Student: One leucine in a loop of the target sits against several binder side chains at once. The target is a fibronectin type-III domain of mouse receptor-type tyrosine-protein phosphatase F, and the binder is a nanobody.

Target: FAKNFRVAAAMKTSVLLSWEVPDSYKSAVPFKILYNGQSVEVDGHSMRKLIADLQPNTEYSFVLMNRGSSAGGLQHLVSIRTAPD

Starting nanobody: QVQLVESGGGLVQPGGSLRLSCAASGFTSSNALLGWFRQDPGKEREFVAALVLRNGFTAYADSVKGRFTISRDNAKNTLYLQMNNPKPEDTAVYYCARVDFGEGSSGDGGRYYWGQGTQVTVSS

Co-folded model of the target and the binder:
């Protein structure tokens, strides 16, 4: 599963999220990124995602979810405030 | 000492409704994910729903989206799962979970805490 989930860049209306996927990861199941009641699928080998259409100067929390196992499911949470207007 | 206690499980008919509760005590961090998982015998626990403690953002497994609602009563430190229109395939032991990340705005490797589970059976 993924690790080192982090914010690589925080802009006024977007956030670039980044993570690492170990070579030993065997699942082709997509990741999901959860934020503000929304979800976005990303390919299971992807290591970054730009989240757009956010409000400026607003705190967001992002959860990266791999497949639904308890051991790897909900271990990735970051929070960040977008840049001021 | 930290504790999660589920309640509200039982027998429900398809198309009915049931509300699960999870009372939390002893936790000191506000940087956490709260969640519901479920488990069939002989299988891994599967994700059902999550709620971000600091801002109330919610997320759902595709199989329950539109039917189940996760919520929290801040005053009572109680997490809920409202199960509407349950189906026989929703039959499982339901577990409340909390994933603590400690103080801060980011984290990998949050620590899981589990309740003991409550049985939900959906039958005609």
């Amino acid at each position: 599963f993924a690790k080192n989930f982090r914010v690589a860049a925080a802009m006024k209306t977007s956030v670039l999220l980044s993570w690492e996927v170990p070579d030993s990861y065997k699942s082709a199941v997509p990741f999901k990124i959860l934020y503000n009641g929304q979800s976005v699928e990303v390919d299971g080998h992807s290591m970054r995602k730009l989240i757009a259409d956010l409000q400026p100067n607003t705190e967001y929390s992002f959860v990266l979810m791999n497949r639904g196992s308890s051991a790897g499911g909900l271990q990735h949470l970051v929070s960040i405030r977008t840049a001021p207007d | 000492q930290v504790q999660l206690v589920e309640s509200g499980g039982g027998l429900v008919q398809p198309g009915g409704s049931l509300r699960l509760s999870c009372a939390a005590s002893g936790f000191t961090s506000s940087n956490a994910l709260l969640g519901w998982f479920r488990q069939d015998p002989g299988k891994e626990r599967e994700f059902v729903a999550a709620l971000v403690l600091r801002n109330g953002f919610t997320a759902y497994a595709d199989s329950v989206k539109g039917r189940f609602t996760i919520s929290r009563d801040n005053a009572k430190n109680t997490l809920y799962l409202q199960m509407n229109n349950p189906k026989p395939e929703d039959t499982a032991v339901y577990y409340c979970a909390r994933v603590d990340f400690g103080e801060g705005s980011s984290g990998d490797g949050g620590r899981y805490y589990w309740g003991q589970g409550t049985q939900v059976t959906v039958s005609s």

What surrounds that leucine?

Tutor: It is the target's L74, numbering sequentially along each chain, and it meets the binder's L33, F37, F47, V99 and Y112. Nearby, the binder's CDR2 lies across the target's strands. All structures and binding outcomes here are computational predictions, reasonable guesses rather than measured results.

Student: Is S106T, in CDR3, likely to make the binder stickier?

Tutor: No, likely unchanged. Serine has no steady contact, and threonine only grazes the target's F5 and L77, so the extra methyl finds little to do. The starting design remains the running best.

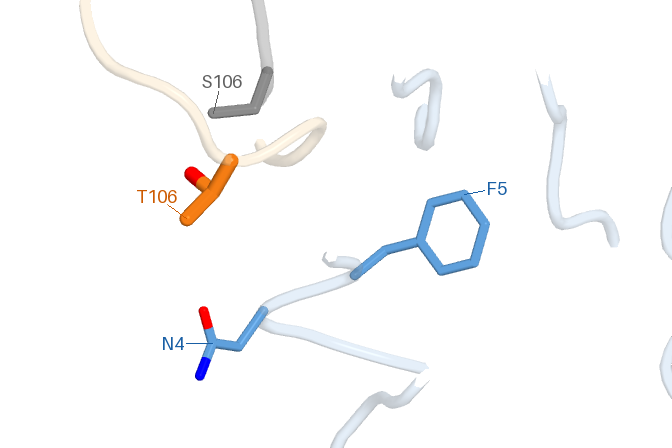
S106T near target N4 and F5, with the old binder laid onto the new pose; old side chains are gray, new ones orange and target residues blue. Only one of the repeated predictions is pictured each time, with dashes for its possible hydrogen bonds; the text counts only contacts that most of the models share.

Student: What would you expect L33M, in CDR1, to do to binding strength?

Tutor: Probably nothing. Leucine and methionine both rest against the target's V63, L74 and L77. This greasy patch seems to accept either, and leucine stays.

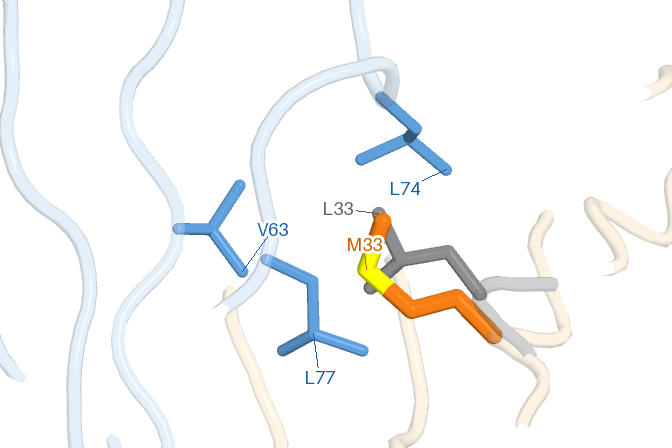
L33M with target V63, L74 and L77.

Student: With F57M/A59L in CDR2, would the complex be more or less stable?

Tutor: More stable, the model predicts. Position 57 keeps the target's S61 and trades Y60 for Y35 and N36. At 59, alanine reaches only the target's L34, whereas leucine adds Y35 and V63. The binder's N55 also gains a hydrogen bond to target E59. Leucine plausibly fills hydrophobic space that alanine leaves empty, though the two mutations share the credit. This becomes the running best.

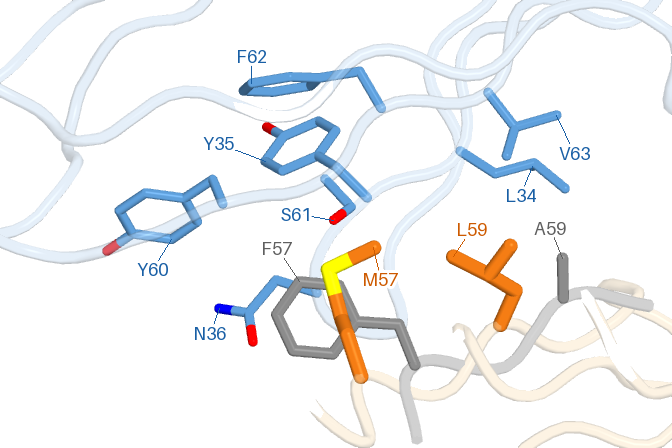
F57M/A59L with target L34, Y35, N36, Y60, S61 and V63.

Student: Is L33I/Y112W, in CDR1 and CDR3, likely to make it stickier?

Tutor: No, likely less sticky. Isoleucine loses the target's V63. Tryptophan lies against target A71, L74 and Q75 but gives up tyrosine's hydrogen bonds to the backbone of A71 and L74. A backbone bond between the binder's R45 and target A71 goes too. Either the new branching or the larger ring may fit poorly, and neither is kept.

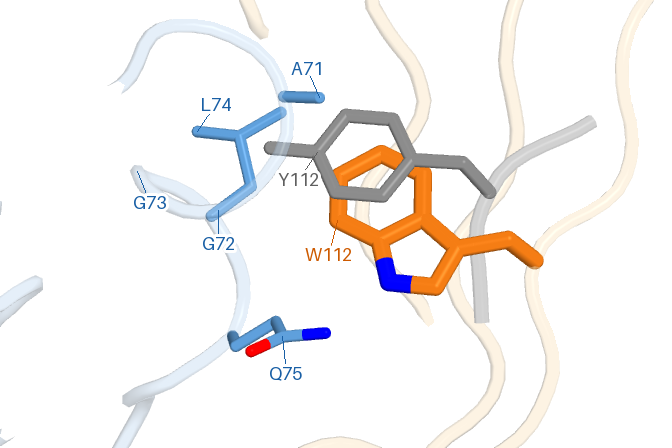
Y112W with target A71, G72, G73, L74 and Q75.

Student: What would you expect M57V/S106W to do to binding strength?

Tutor: Probably nothing. The shorter valine keeps the target's S61 but loses Y35 and N36, while tryptophan settles against target K3 and N4, where serine only skims the surface. Losses and gains may cancel, or neither position may matter much. The running best stands.

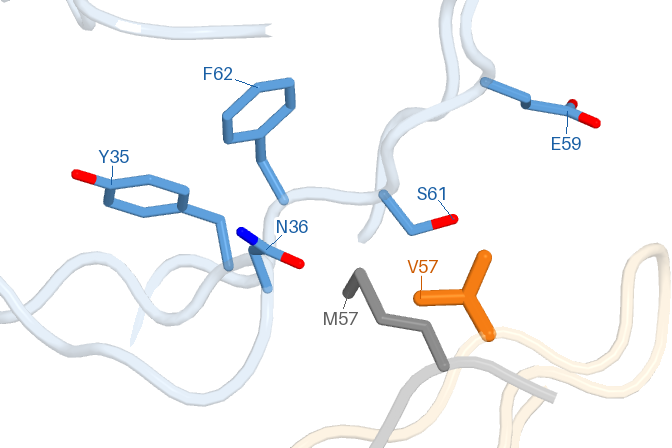
M57V with target Y35, N36, E59 and S61.

Student: Would S106G alone leave the complex more or less stable?

Tutor: About equally stable, as modelled. Serine brushes the target's N4, F5 and V78, and glycine brushes L77 and V78. Removing the side chain costs nothing evident, suggesting that this position is peripheral. Serine stays.

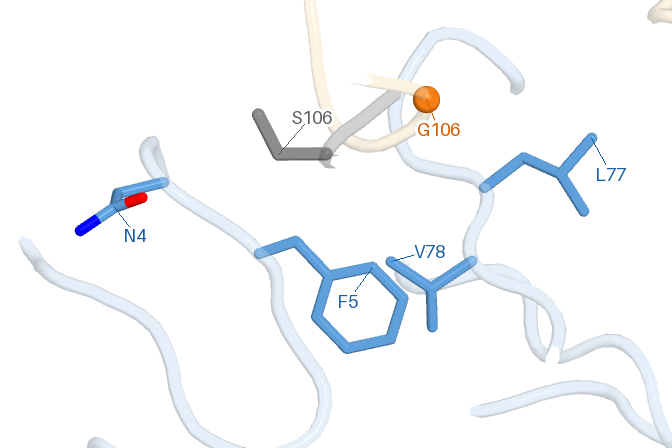
S106G with target N4, F5, L77 and V78.

Student: Is T58L/F101D, in CDR2 and CDR3, likely to make the binder stickier?

Tutor: No, likely far less sticky. Position 58 keeps its bond to the target's G37, which runs between backbones. But phenylalanine at 101 covers target Q75, H76 and L77, and aspartate holds no steady contact. A short, charged group favors water and is a poor substitute for a broad nonpolar ring. That is the likelier cause, although it is not isolated. Both mutations are dropped.

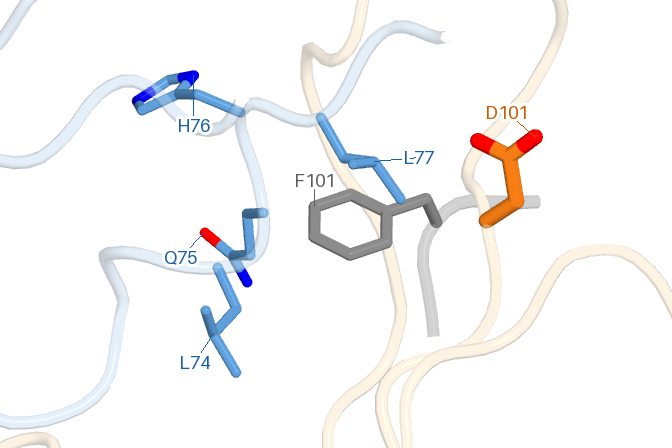
F101D with target L74, Q75, H76 and L77.

Student: What do you expect from T58V/Y112T?

Tutor: Probably no change in binding strength. Valine loses the backbone bond to the target's G37. Threonine at 112 replaces tyrosine's contacts with target A71, G72 and L74 by a hydrogen bond to Q75. Tyrosine's own hydrogen bonds therefore seem dispensable, but the running best is unchanged.

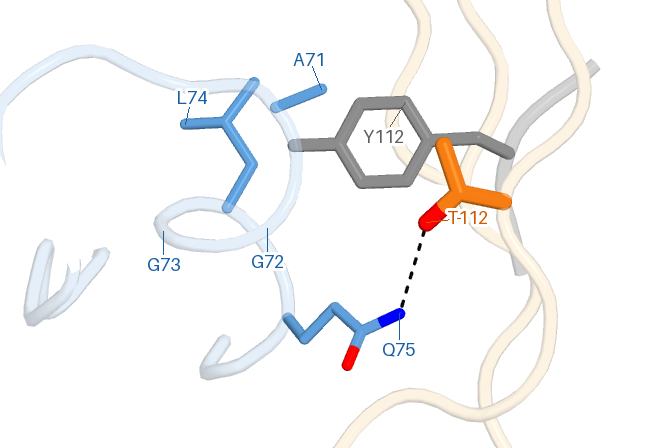
Y112T with target A71, G72, G73, L74 and Q75.

Student: If A32S goes into CDR1, is the complex more or less stable?

Tutor: More stable, by prediction. Alanine and serine both just graze the target's L77, so direct contact does not explain it. Elsewhere, the binder's E44 meets target S70, its D62 bonds to S39 and its F101 reaches L74, while its F37 and F47 lose some contacts. A subtle shift in the loop or the pose is possible. A32S joins the running best.

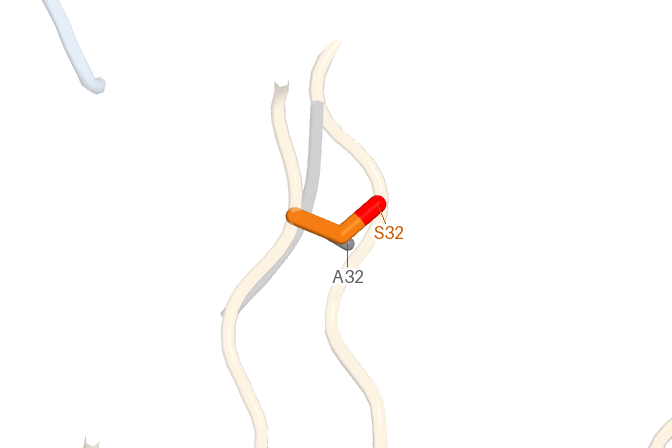
A32S, with no target residue close enough to be drawn.

Student: Is G107L, in CDR3, likely to add stickiness?

Tutor: No, likely unchanged. Glycine lightly touches the target's F1, A2, K3 and H76, and leucine only skims H76. A hydrophobic side chain offers little without a surface to bury it against, so glycine remains.

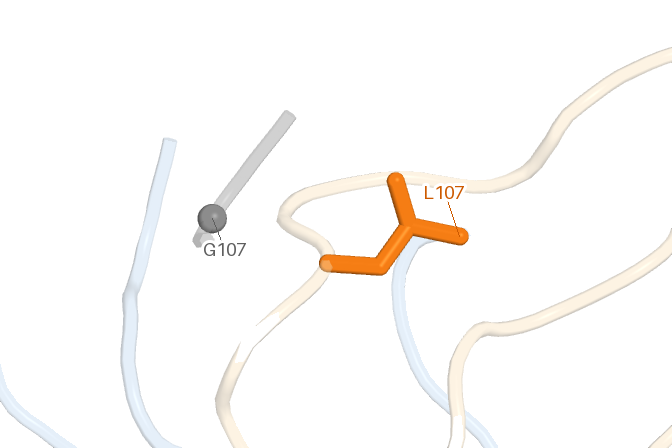
G107L, with the old binder laid onto the new pose and no target residue close enough to be drawn.

Student: What would you expect G102P/G110P, both in CDR3, to do to binding strength?

Tutor: Probably nothing. Position 102 has no steady contact either way. At 110, glycine's faint touch on the target's L74 and Q75 becomes firmer contact with F1 and Q75. Prolines can stiffen a loop, but no net benefit appears, and the pair is set aside.

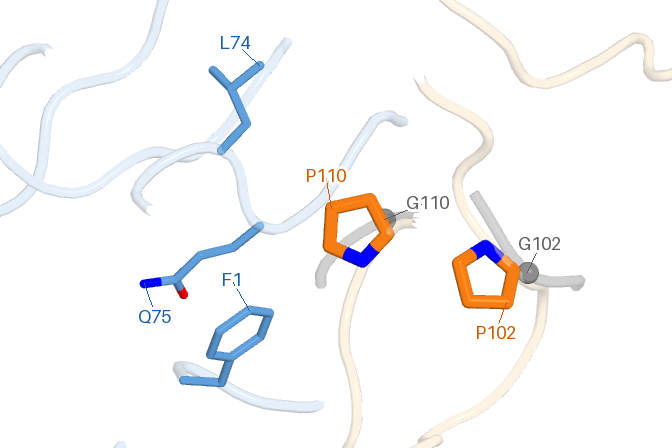
G102P/G110P with target F1, L74 and Q75.

Student: Would L59Y/F101V make the complex more or less stable?

Tutor: Much less stable, the model suggests. Tyrosine retains the target's L34, Y35 and V63 and adds a hydrogen bond to the backbone of S61. Valine keeps only target L77, losing L74, Q75 and H76. Being hydrophobic may not suffice at 101 without the reach of a ring, though tyrosine could also crowd its neighbors. Neither is carried forward.

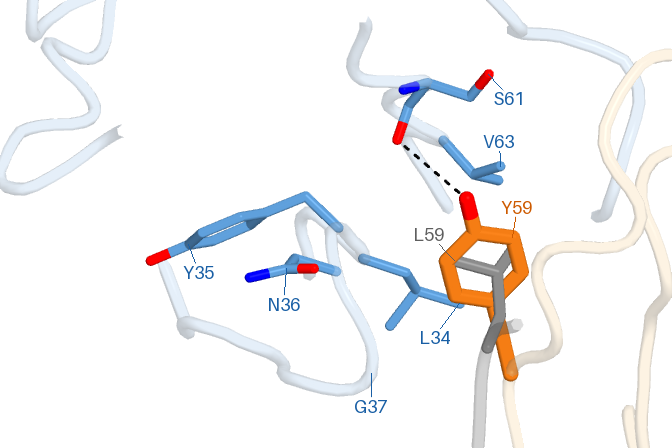
L59Y with target L34, Y35, N36, G37, S61 and V63.

Student: Is L59F/F101Y likely to make the binder stickier?

Tutor: No, likely less sticky. Phenylalanine at 59 keeps leucine's partners and adds the target's S61. Tyrosine at 101 preserves the ring's contacts and bonds to the backbone of target L74. However, as in the previous design, the binder's V52 loses target S61 and its N55 loses the bond to E59. A ring at 59 may disturb CDR2, or the hydroxyl at 101 may be costly to bury. The running best holds.

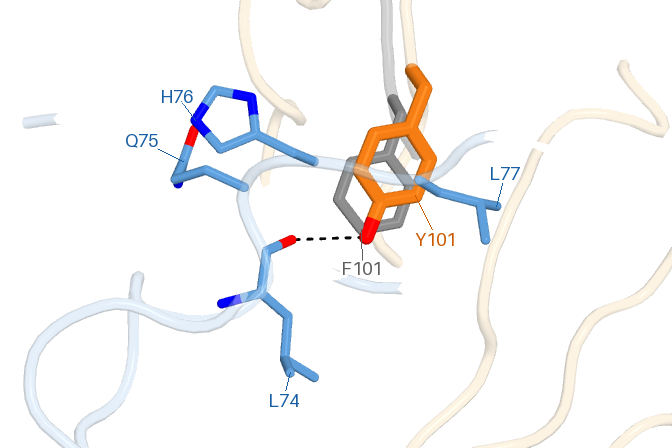
F101Y with target L74, Q75, H76 and L77.

Student: What would you expect G110P/Y112F to do to binding strength?

Tutor: Probably strengthen it. Proline sits against the target's L74 and Q75, which glycine only grazes. Phenylalanine gives up tyrosine's contact with target G72 and its bond to the L74 backbone, and rests on A71 and L74 instead. Nonpolar cover seems to suit this loop. Since G110P brings no gain alongside G102P, Y112F or the pairing may be responsible, but neither is tested alone. Both enter the running best.

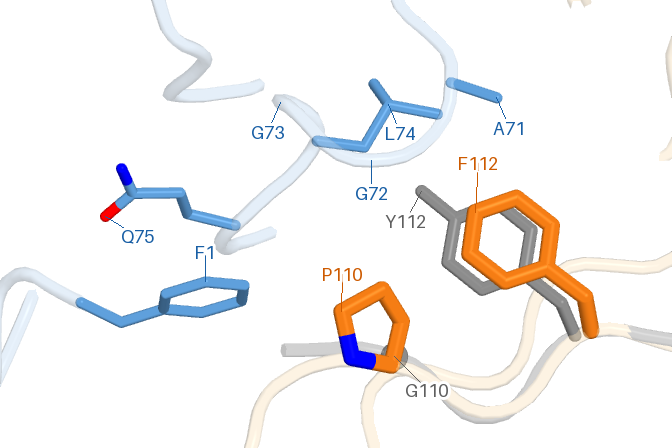
G110P/Y112F with target F1, A71, G72, G73, L74 and Q75.

Student: With N31Q in CDR1, would the complex be more or less stable?

Tutor: About equally stable, in the prediction. Asparagine leans on the target's L77, while the longer glutamine only brushes L77 and V78. That contact appears to matter little, and asparagine stays.

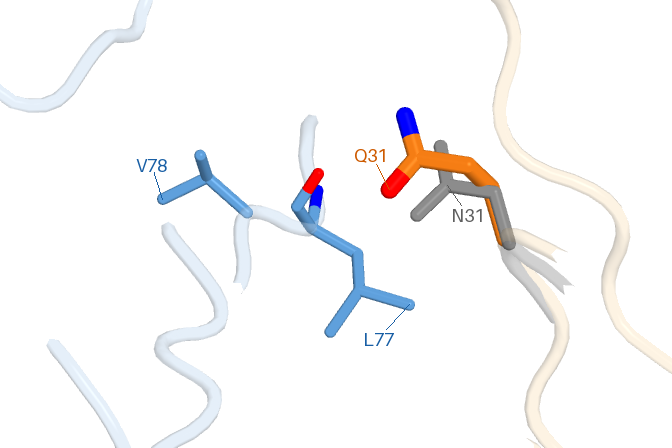
N31Q with target L77 and V78.

Student: Is G109E, in CDR3, likely to make it stickier?

Tutor: No, likely unchanged. Glutamate makes fuller contact with the target's F1 than glycine does, but its charge finds no salt bridge. It is not adopted.

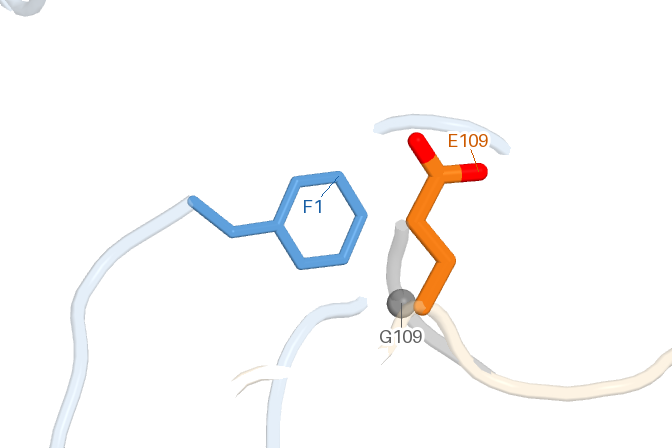
G109E with target F1.

Student: And what would you expect D108S, next door, to do to binding strength?

Tutor: Probably nothing. Aspartate only skims the target's F1 in the running best, and serine has no steady contact. The charge seems unimportant here, and the mutation is not kept.

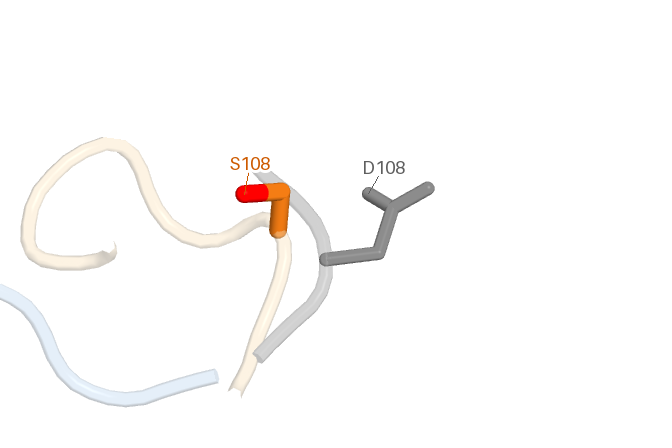
D108S, with no target residue close enough to be drawn.

Student: Which design comes out best overall?

Tutor: The one carrying A32S/F57M/A59L/G110P/Y112F. It is predicted to bind far better than the start, and its interface is modelled with confidence.

Final nanobody: QVQLVESGGGLVQPGGSLRLSCAASGFTSSNSLLGWFRQDPGKEREFVAALVLRNGMTLYADSVKGRFTISRDNAKNTLYLQMNNPKPEDTAVYYCARVDFGEGSSGDGPRFYWGQGTQVTVSS

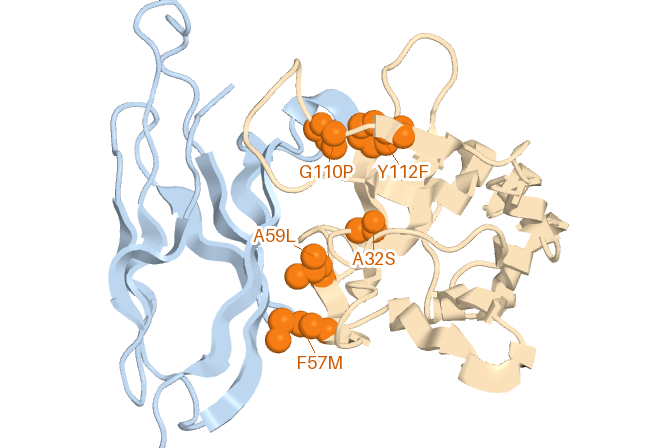
The whole final complex, with the target pale blue, the binder pale orange and side chains that differ from the start as orange spheres.

Student: So what does this target want from a binder?

Tutor: The predictions favor nonpolar cover of well-matched size in two areas. Along the target's A71 and L74 to L77, they favor phenylalanine at binder position 101, proline at 110 with phenylalanine at 112, and leucine or methionine at 33. Over the target's L34, Y35 and V63, they favor leucine at 59, with methionine at 57 alongside.

Polar contacts border these patches: the binder's R54 and N55 pair with target E59, and its R45, F47 and T58 form backbone bonds, though most of these positions go untested. Serine is favored at 32 for unclear reasons, while mutations at 31 and 106 to 109 make little predicted difference.

Above all, the predictions argue against a small or charged residue at 101. They also disfavor L33I/Y112W and the designs with a ring at 59, although all of these warnings come from paired mutations. An extra hydrogen bond or a bigger side chain does not by itself bring a predicted gain.